Redesigning a minibinder for a bacterial nucleotidyltransferase domain

The binder covers one face of a target helix, where nonpolar side chains lie among charged ones, along with the neighboring loops and strand. The target is a bacterial polymerase beta nucleotidyltransferase domain-containing protein, and the binder is a 69-residue, three-helix miniprotein. All structures and binding effects here come from prediction, and none from laboratory measurement.

Target: MKKPVSKIVRPSEKERALARLSKRYRLSAFYAFGSRAKDAAALVRRKSGKLARSDRDVDIAVLPDVQVVLSAREKVEISLELEELLGAPRVDLVILPEADPFLALNIVRGELLYANDLDRQARHELYVLRRAGDLIPFKKERIRMIMEEGAR

Starting binder: MDIDDLSEAQQRELFVLLLAQIFGEGSGEAPESGEAREAEEREYERLMELTHRSPALKAEARAFIKANQ

Structure prediction before any mutation:
């Protein structure tokens, strides 16, 4: 077996596919959330494989580029592409800026699958956290980290 | 009307109509109103639900998209 030179430099096949979707549909980031989030993240980072067979949905959220509004046509196309990419029978797609504050918080606390602009992704997460401020008693540990400089 | 209340034949007819509506003339244009936006959202949700219930309809949707690129 050939020893890899560096896995940090070379993105996986699935990461490259997400990059193509990001460019085609002008999407800044992809998240997996919900009960299948860690499985989806592991799959995206691996060289090959499919999600374990399950009748449960895979929840994916996207953060469109600034001022991008996705049409129904684009959402159908993205959803079907993600189902194929993940080998999942069902992907539930959420548009992060359209999510209510509690759902948005769950999304950003999930798994980041891909981002083409880490500054935009990080700023949007901070916006979500600030907007959900009264809901944060359940996430106080993470808020303390962010607010206390040392978590930067 | 709930998709659960439709026969398989009726679901196929709805599927064809939704594909035509979502991918027809003016697809990709911004909705004219909030009401139009909500209608478009409902159409999207119904189409995806049909593909989730039927691998055959999902395959047809993929083929339709590819043929019309």
């Amino acid at each position: 077996m050939k020893k890899p030179v560096s896995k940090i430099v070379r993105p996986s096949e699935k990461e490259r596919a997400l990059a193509r979707l990001s460019k085609r549909y002008r999407l800044s980031a992809f998240y997996a959330f919900g009960s299948r989030a860690k499985d989806a993240a592991a799959l995206v980072r691996r060289k090959s494989g499919k999600l374990a067979r399950s009748d449960r949905d895979v929840d994916i959220a996207v953060l469109p580029d600034v001022q991008v509004v996705l049409s129904a046509r684009e959402k159908v196309e993205i959803s079907l592409e993600l189902e194929e990419l993940l080998g999942a029978p069902r992907v539930d797609l959420v548009i992060l800026p359209e999510a209510d504050p509690f759902l948005a918080l769950n999304i950003v606390r999930g798994e980041l699958l891909y981002a083409n602009d880490l500054d935009r992704q990080a700023r949007h997460e901070l916006y979500v956290l600030r907007r959900a401020g009264d809901l944060i008693p359940f996430k106080k540990e993470r808020i303390r980290m962010i607010m206390e400089e040392g978590a930067r | 009307m709930d998709i659960d209340d439709l026969s398989e034949a009726q679901q196929r007819e709805l599927f064809v109509l939704l594909l035509a509506q979502i991918f027809g003339e003016g697809s990709g244009e911004a909705p004219e109103s909030g009401e139009a936006r909500e209608a478009e959202e409902r159409e999207y949700e119904r189409l995806m639900e049909l593909t989730h219930r039927s691998p055959a309809l999902k395959a047809e949707a993929r083929a339709f998209i590819k043929a019309n690129q």

Each trial alters the binder and is compared with the incumbent, the best design so far.

Binder G28, in a loop, grazes target S71. Does G28A increase binding, decrease it or leave it unchanged? Predicted binding is essentially unchanged, so the starting design stays. Alanine also brushes target R73 and E74, and binder S27, A30 and E40 gain contacts, to no clear benefit.

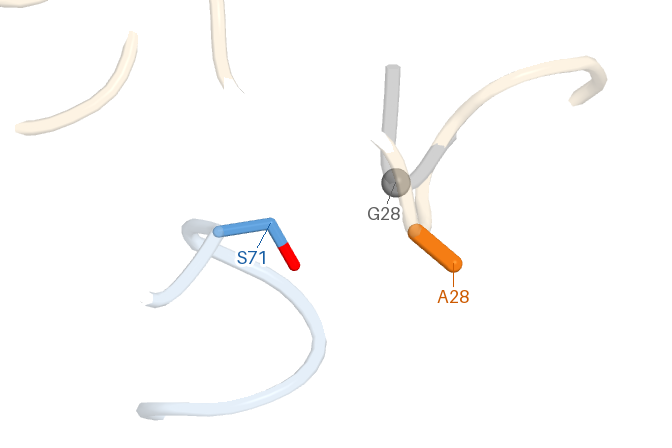
G28A beside target S71, with the old side chain gray, the new one orange and target residues blue. Throughout, dashed lines are the polar contacts of just the one model drawn; the text goes by what most predictions agree on, which may be fewer bonds.

Binder K58, on the third helix, lies against target L80, forms a salt bridge with E83 and hydrogen-bonds to the P89 backbone. Would K58E mature affinity? No, predicted affinity erodes sharply, and no reliable bound arrangement emerges. Glutamate probably repels E83 and cannot donate the backbone bond.

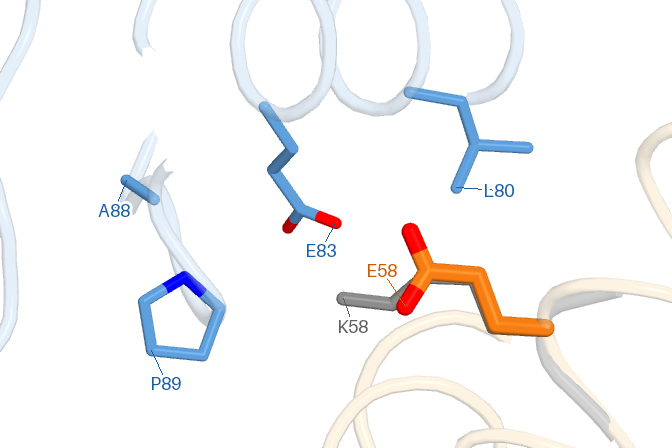
K58E overlaid on the incumbent's pose, with target L80, E83, A88 and P89.

Binder H52, on the second helix, hydrogen-bonds to target E83 and rests against R90. Does H52R make the association less stable? Yes, far less stable in the prediction, with the binder's placement uncertain. A long, positive side chain may sit poorly beside R90.

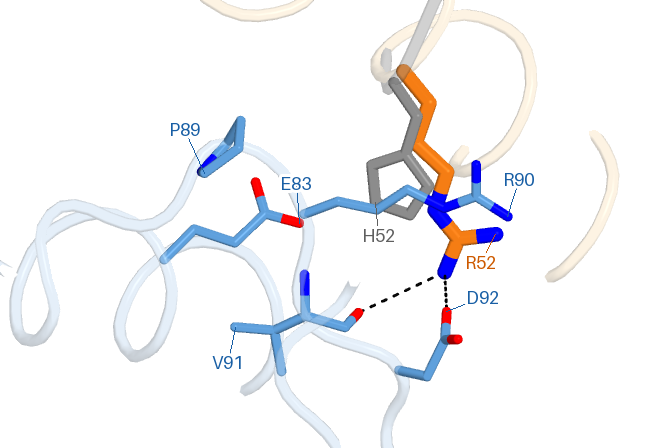
H52R with target E83, P89, R90, V91 and D92.

Binder F23, on the first helix, nestles against target R73, V76 and E77. Is F23L better, worse or a tie? It is predicted to be worse. Leucine keeps R73 and V76 and adds a backbone hydrogen bond to R73, but loses E77, while binder Y44 leaves target A72. The smaller side chain probably covers this patch less fully.

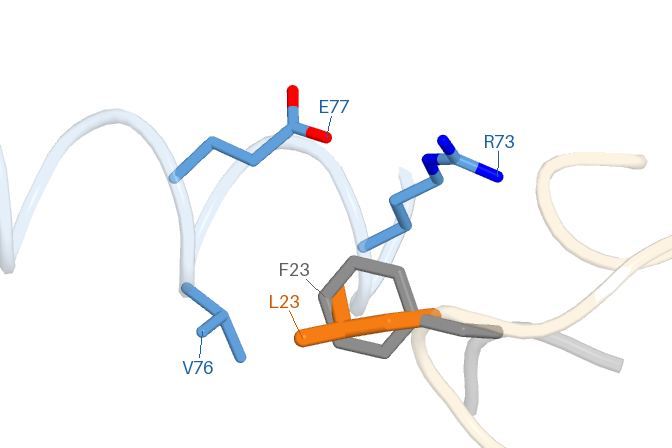
F23L with target R73, V76 and E77.

How does H52Y, replacing the histidine that meets target E83 and R90, affect binding? Predicted binding decreases. Tyrosine still leans on R90 but bonds to the V91 backbone instead of E83. Binder R37 and R62 gain salt bridges, which apparently do not make up for the displaced histidine.

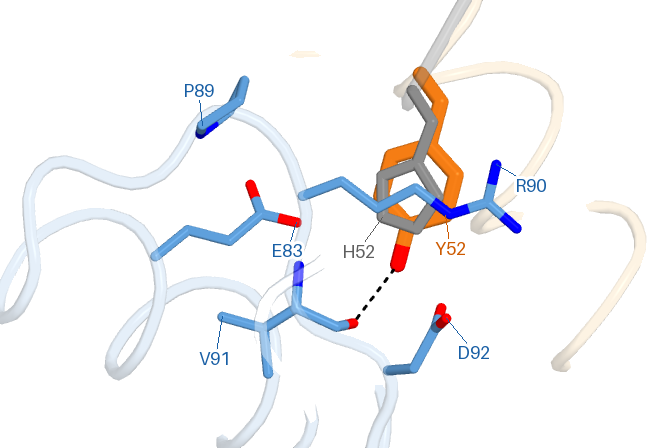
H52Y with target E83, P89, R90, V91 and D92.

In the binder, loop residue S27 hydrogen-bonds to target R73, G28 grazes S71, and third-helix K66 has no lasting contact. Would S27T/G28A/K66R mature affinity? Yes, predicted affinity rises, and this becomes the incumbent. T27 makes a backbone hydrogen bond to target S71, and R66 pairs with target E84. Binder A30 settles against V69 and S71, and binder E40 bonds to the A72 backbone. G28A alone gave several of these contacts yet tied, so the other substitutions probably matter, though neither is isolated.

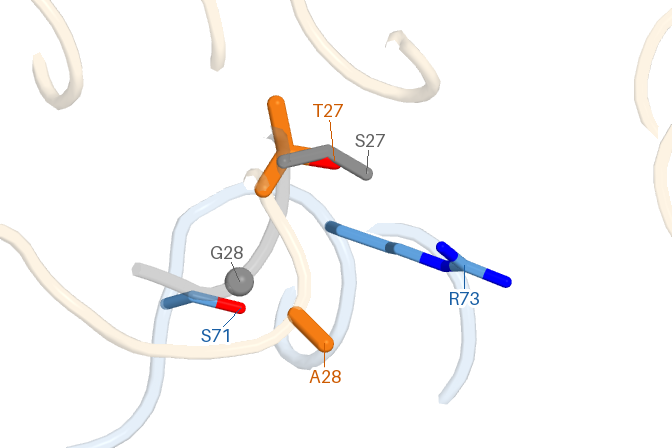
S27T and G28A with target S71 and R73.

Binder K58 still engages target L80, E83 and P89. Does K58Y destabilize the association? Yes, greatly, according to the prediction, which finds no dependable pose. A rigid, neutral ring cannot supply the salt bridge and may not fit the space.

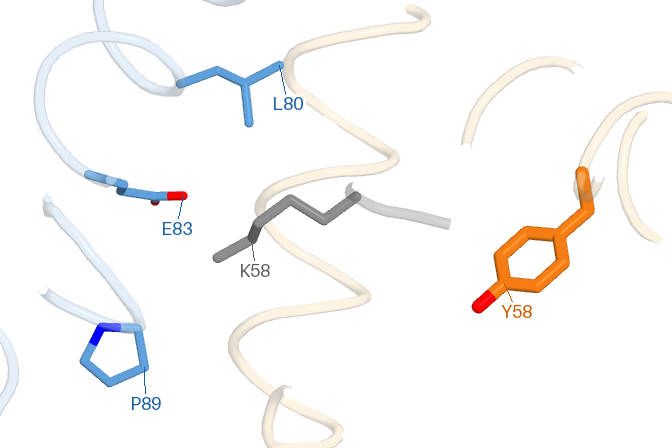
K58Y overlaid on the incumbent's pose, with target L80, E83 and P89.

On this incumbent, is H52R better, worse or a tie, given the same histidine contacts with target E83 and R90? It is predicted to be far worse, again without a trustworthy placement. The substitutions carried forward do not appear to ease arginine's fit.

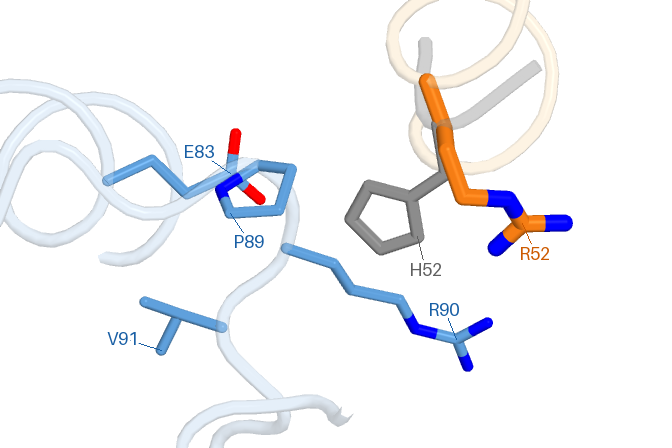
H52R with target E83, P89, R90 and V91.

Binder E45, on the second helix, has no persistent target contact. What does E45L do to binding? Predicted binding increases, and the substitution is kept. Leucine makes no lasting contact either, so the interface offers no explanation. Its preference for helices might help the binder hold its shape.

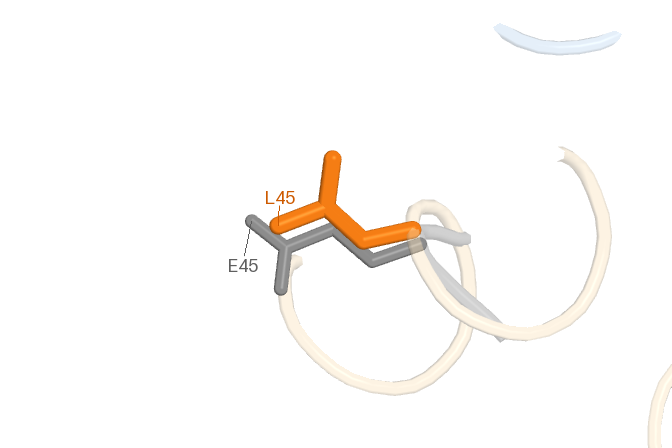
E45L, with no target residue close enough to draw.

On the binder's second helix, E49 currently has no stable partner, T51 skims target L80, and H52 meets E83 and R90. Would E49R/T51I/H52R mature affinity? No, predicted affinity erodes, and the incumbent stands. R49 finds no partner, while I51 presses against L80. R52 loses the E83 bond and puts positive charge beside R90. Binder R62 gains contacts, but binder M48 loses target S79 and L80. The earlier H52R trials make it a likely contributor, although the substitutions cannot be separated here.

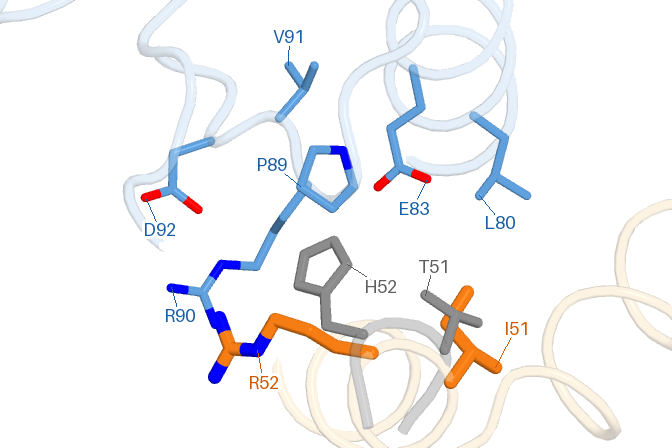
H52R and T51I with target L80, E83, P89, R90, V91 and D92.

Does F23Q, replacing the binder ring that covers target R73, V76 and E77, loosen the association? Yes, the modelled association is much less stable. Glutamine merely grazes R73, and binder A30 and E40 lose their links to target V69 and the A72 backbone. Together with F23L, this suggests a need for broad nonpolar surface.

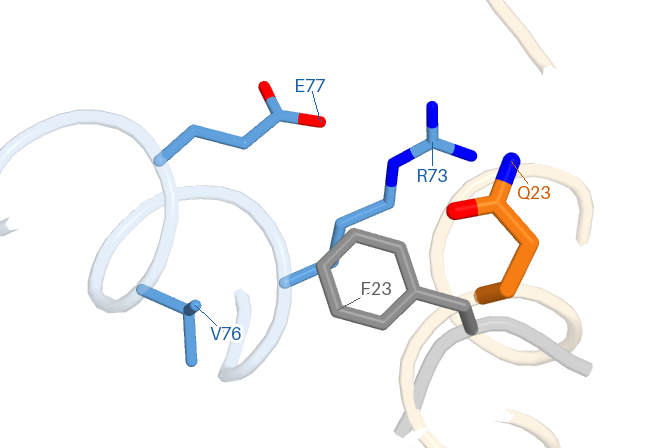
F23Q with target R73, V76 and E77.

Binder Q21, on the first helix, makes no consistent target contact. Is Q21R better, worse or a tie? It is predicted to be better and becomes the incumbent. Arginine also lacks a steady target partner, leaving the gain unexplained by contacts.

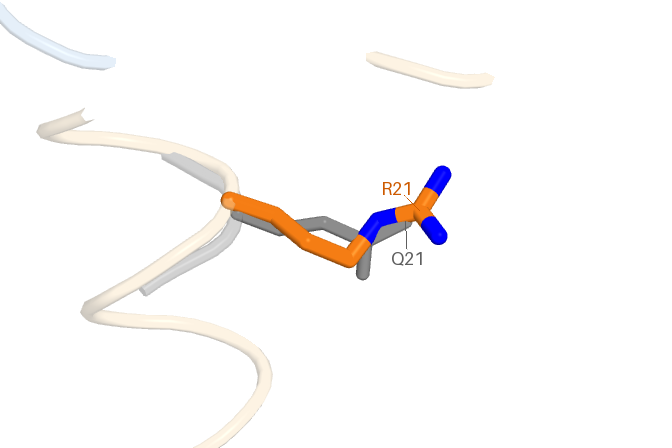
Q21R, with no target residue close enough to draw.

Does K58R, at the binder lysine touching target L80, E83 and P89, raise binding, lower it or leave it alone? Predicted binding falls steeply. Arginine retains L80 and the E83 salt bridge, but loses the P89 bond and approaches the like-charged R90. Binder Y44 loses target S79, and binder M48 loses S79 and L80. Positive charge alone seems insufficient, so lysine's compact tip probably matters too.

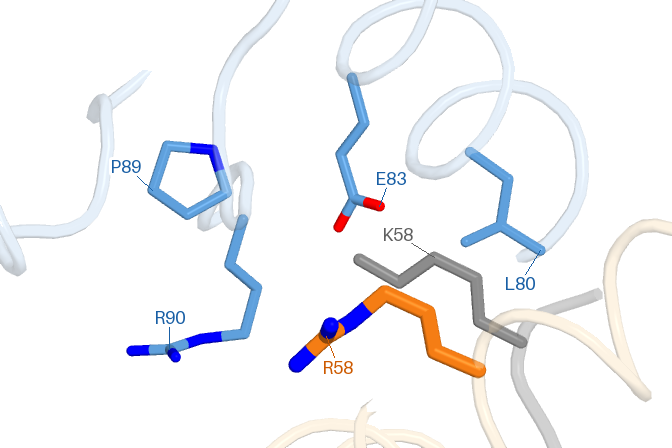
K58R with target L80, E83, P89 and R90.

Binder A28 lightly touches target S71 and E74. Would A28S mature affinity? No, predicted affinity stays about flat, and alanine remains. Serine makes the same glancing contacts, suggesting that small residues are largely interchangeable here.

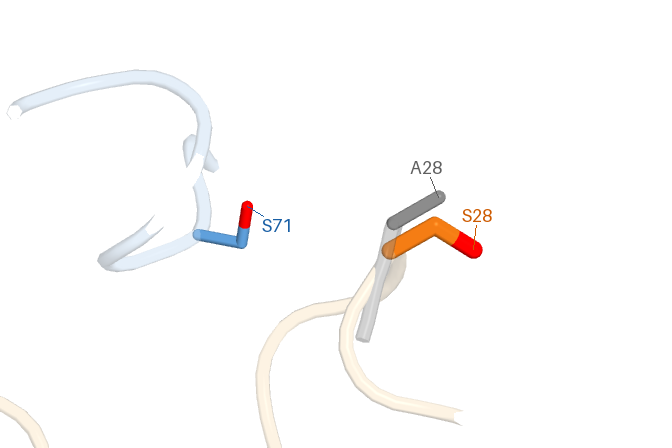
A28S beside target S71.

Binder L47, on the second helix, sits against target V76. Does L47K make the association less stable? Yes, the predicted loss is large, and no convincing complex forms. Burying a charge against valine is probably costly.

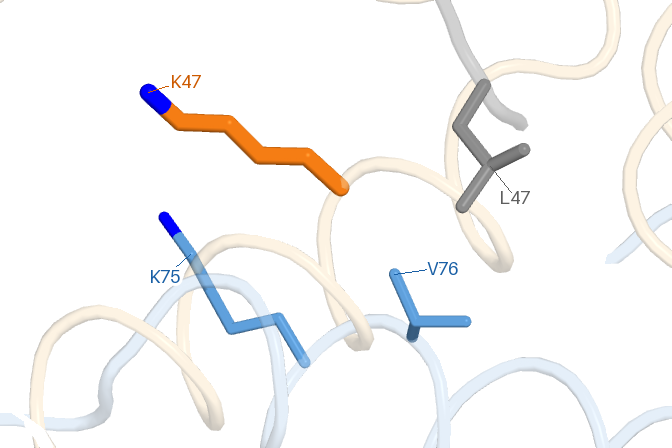
L47K overlaid on the incumbent's pose, with target K75 and V76.

With binder K58 still meeting target L80, E83 and P89, is K58E better, worse or a tie on the present incumbent? It is predicted to be far worse. This time a pose emerges, with glutamate against L80 but close to the like-charged E83, supporting the repulsion inferred earlier. The P89 bond also disappears.

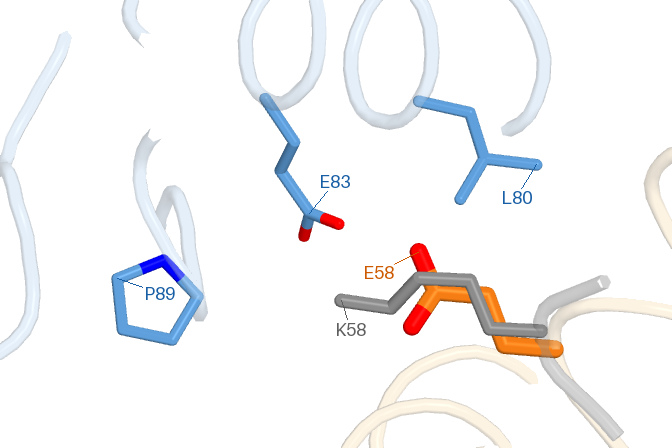
K58E with target L80, E83 and P89.

The best design carries Q21R/S27T/G28A/E45L/K66R. It has a confidently modelled interface and is predicted to bind far better than the start.

Final binder: MDIDDLSEAQQRELFVLLLARIFGEGTAEAPESGEAREAEEREYLRLMELTHRSPALKAEARAFIRANQ

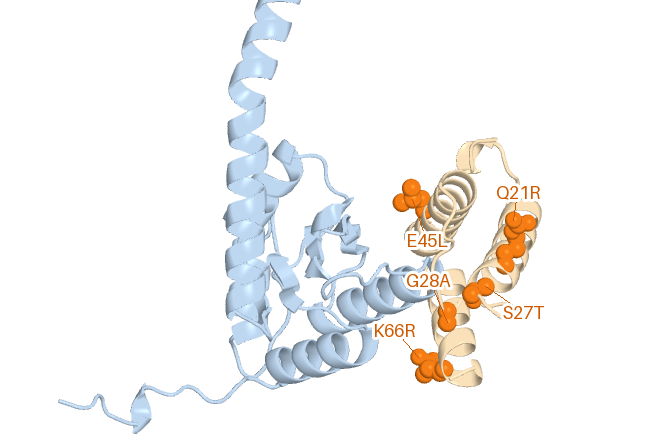
The final complex, with the target pale blue, the binder pale orange and the altered side chains as orange spheres.

What does this target want from a binder? The predictions favor nonpolar cover along its helix: a broad ring at binder 23 over R73, V76 and E77, and leucine at 47 against V76. Binder I22, Y44, M48 and I65 complete that cover, though none was varied. Around target E83, P89 and R90, they favor lysine at 58 and histidine at 52, each able to donate a hydrogen bond without crowding R90. In the final model, binder R37, E41, E49 and R62 add salt bridges to target E98, K75, R90 and E84, respectively.

Glycine, alanine and serine all appear acceptable at binder 28, and the predicted gains come from the interface's edge or beyond it. The predictions argue against shrinking F23 or making it polar, putting charge at 47, placing acid beside target E83, and using arginine or tyrosine at binder 52 or 58.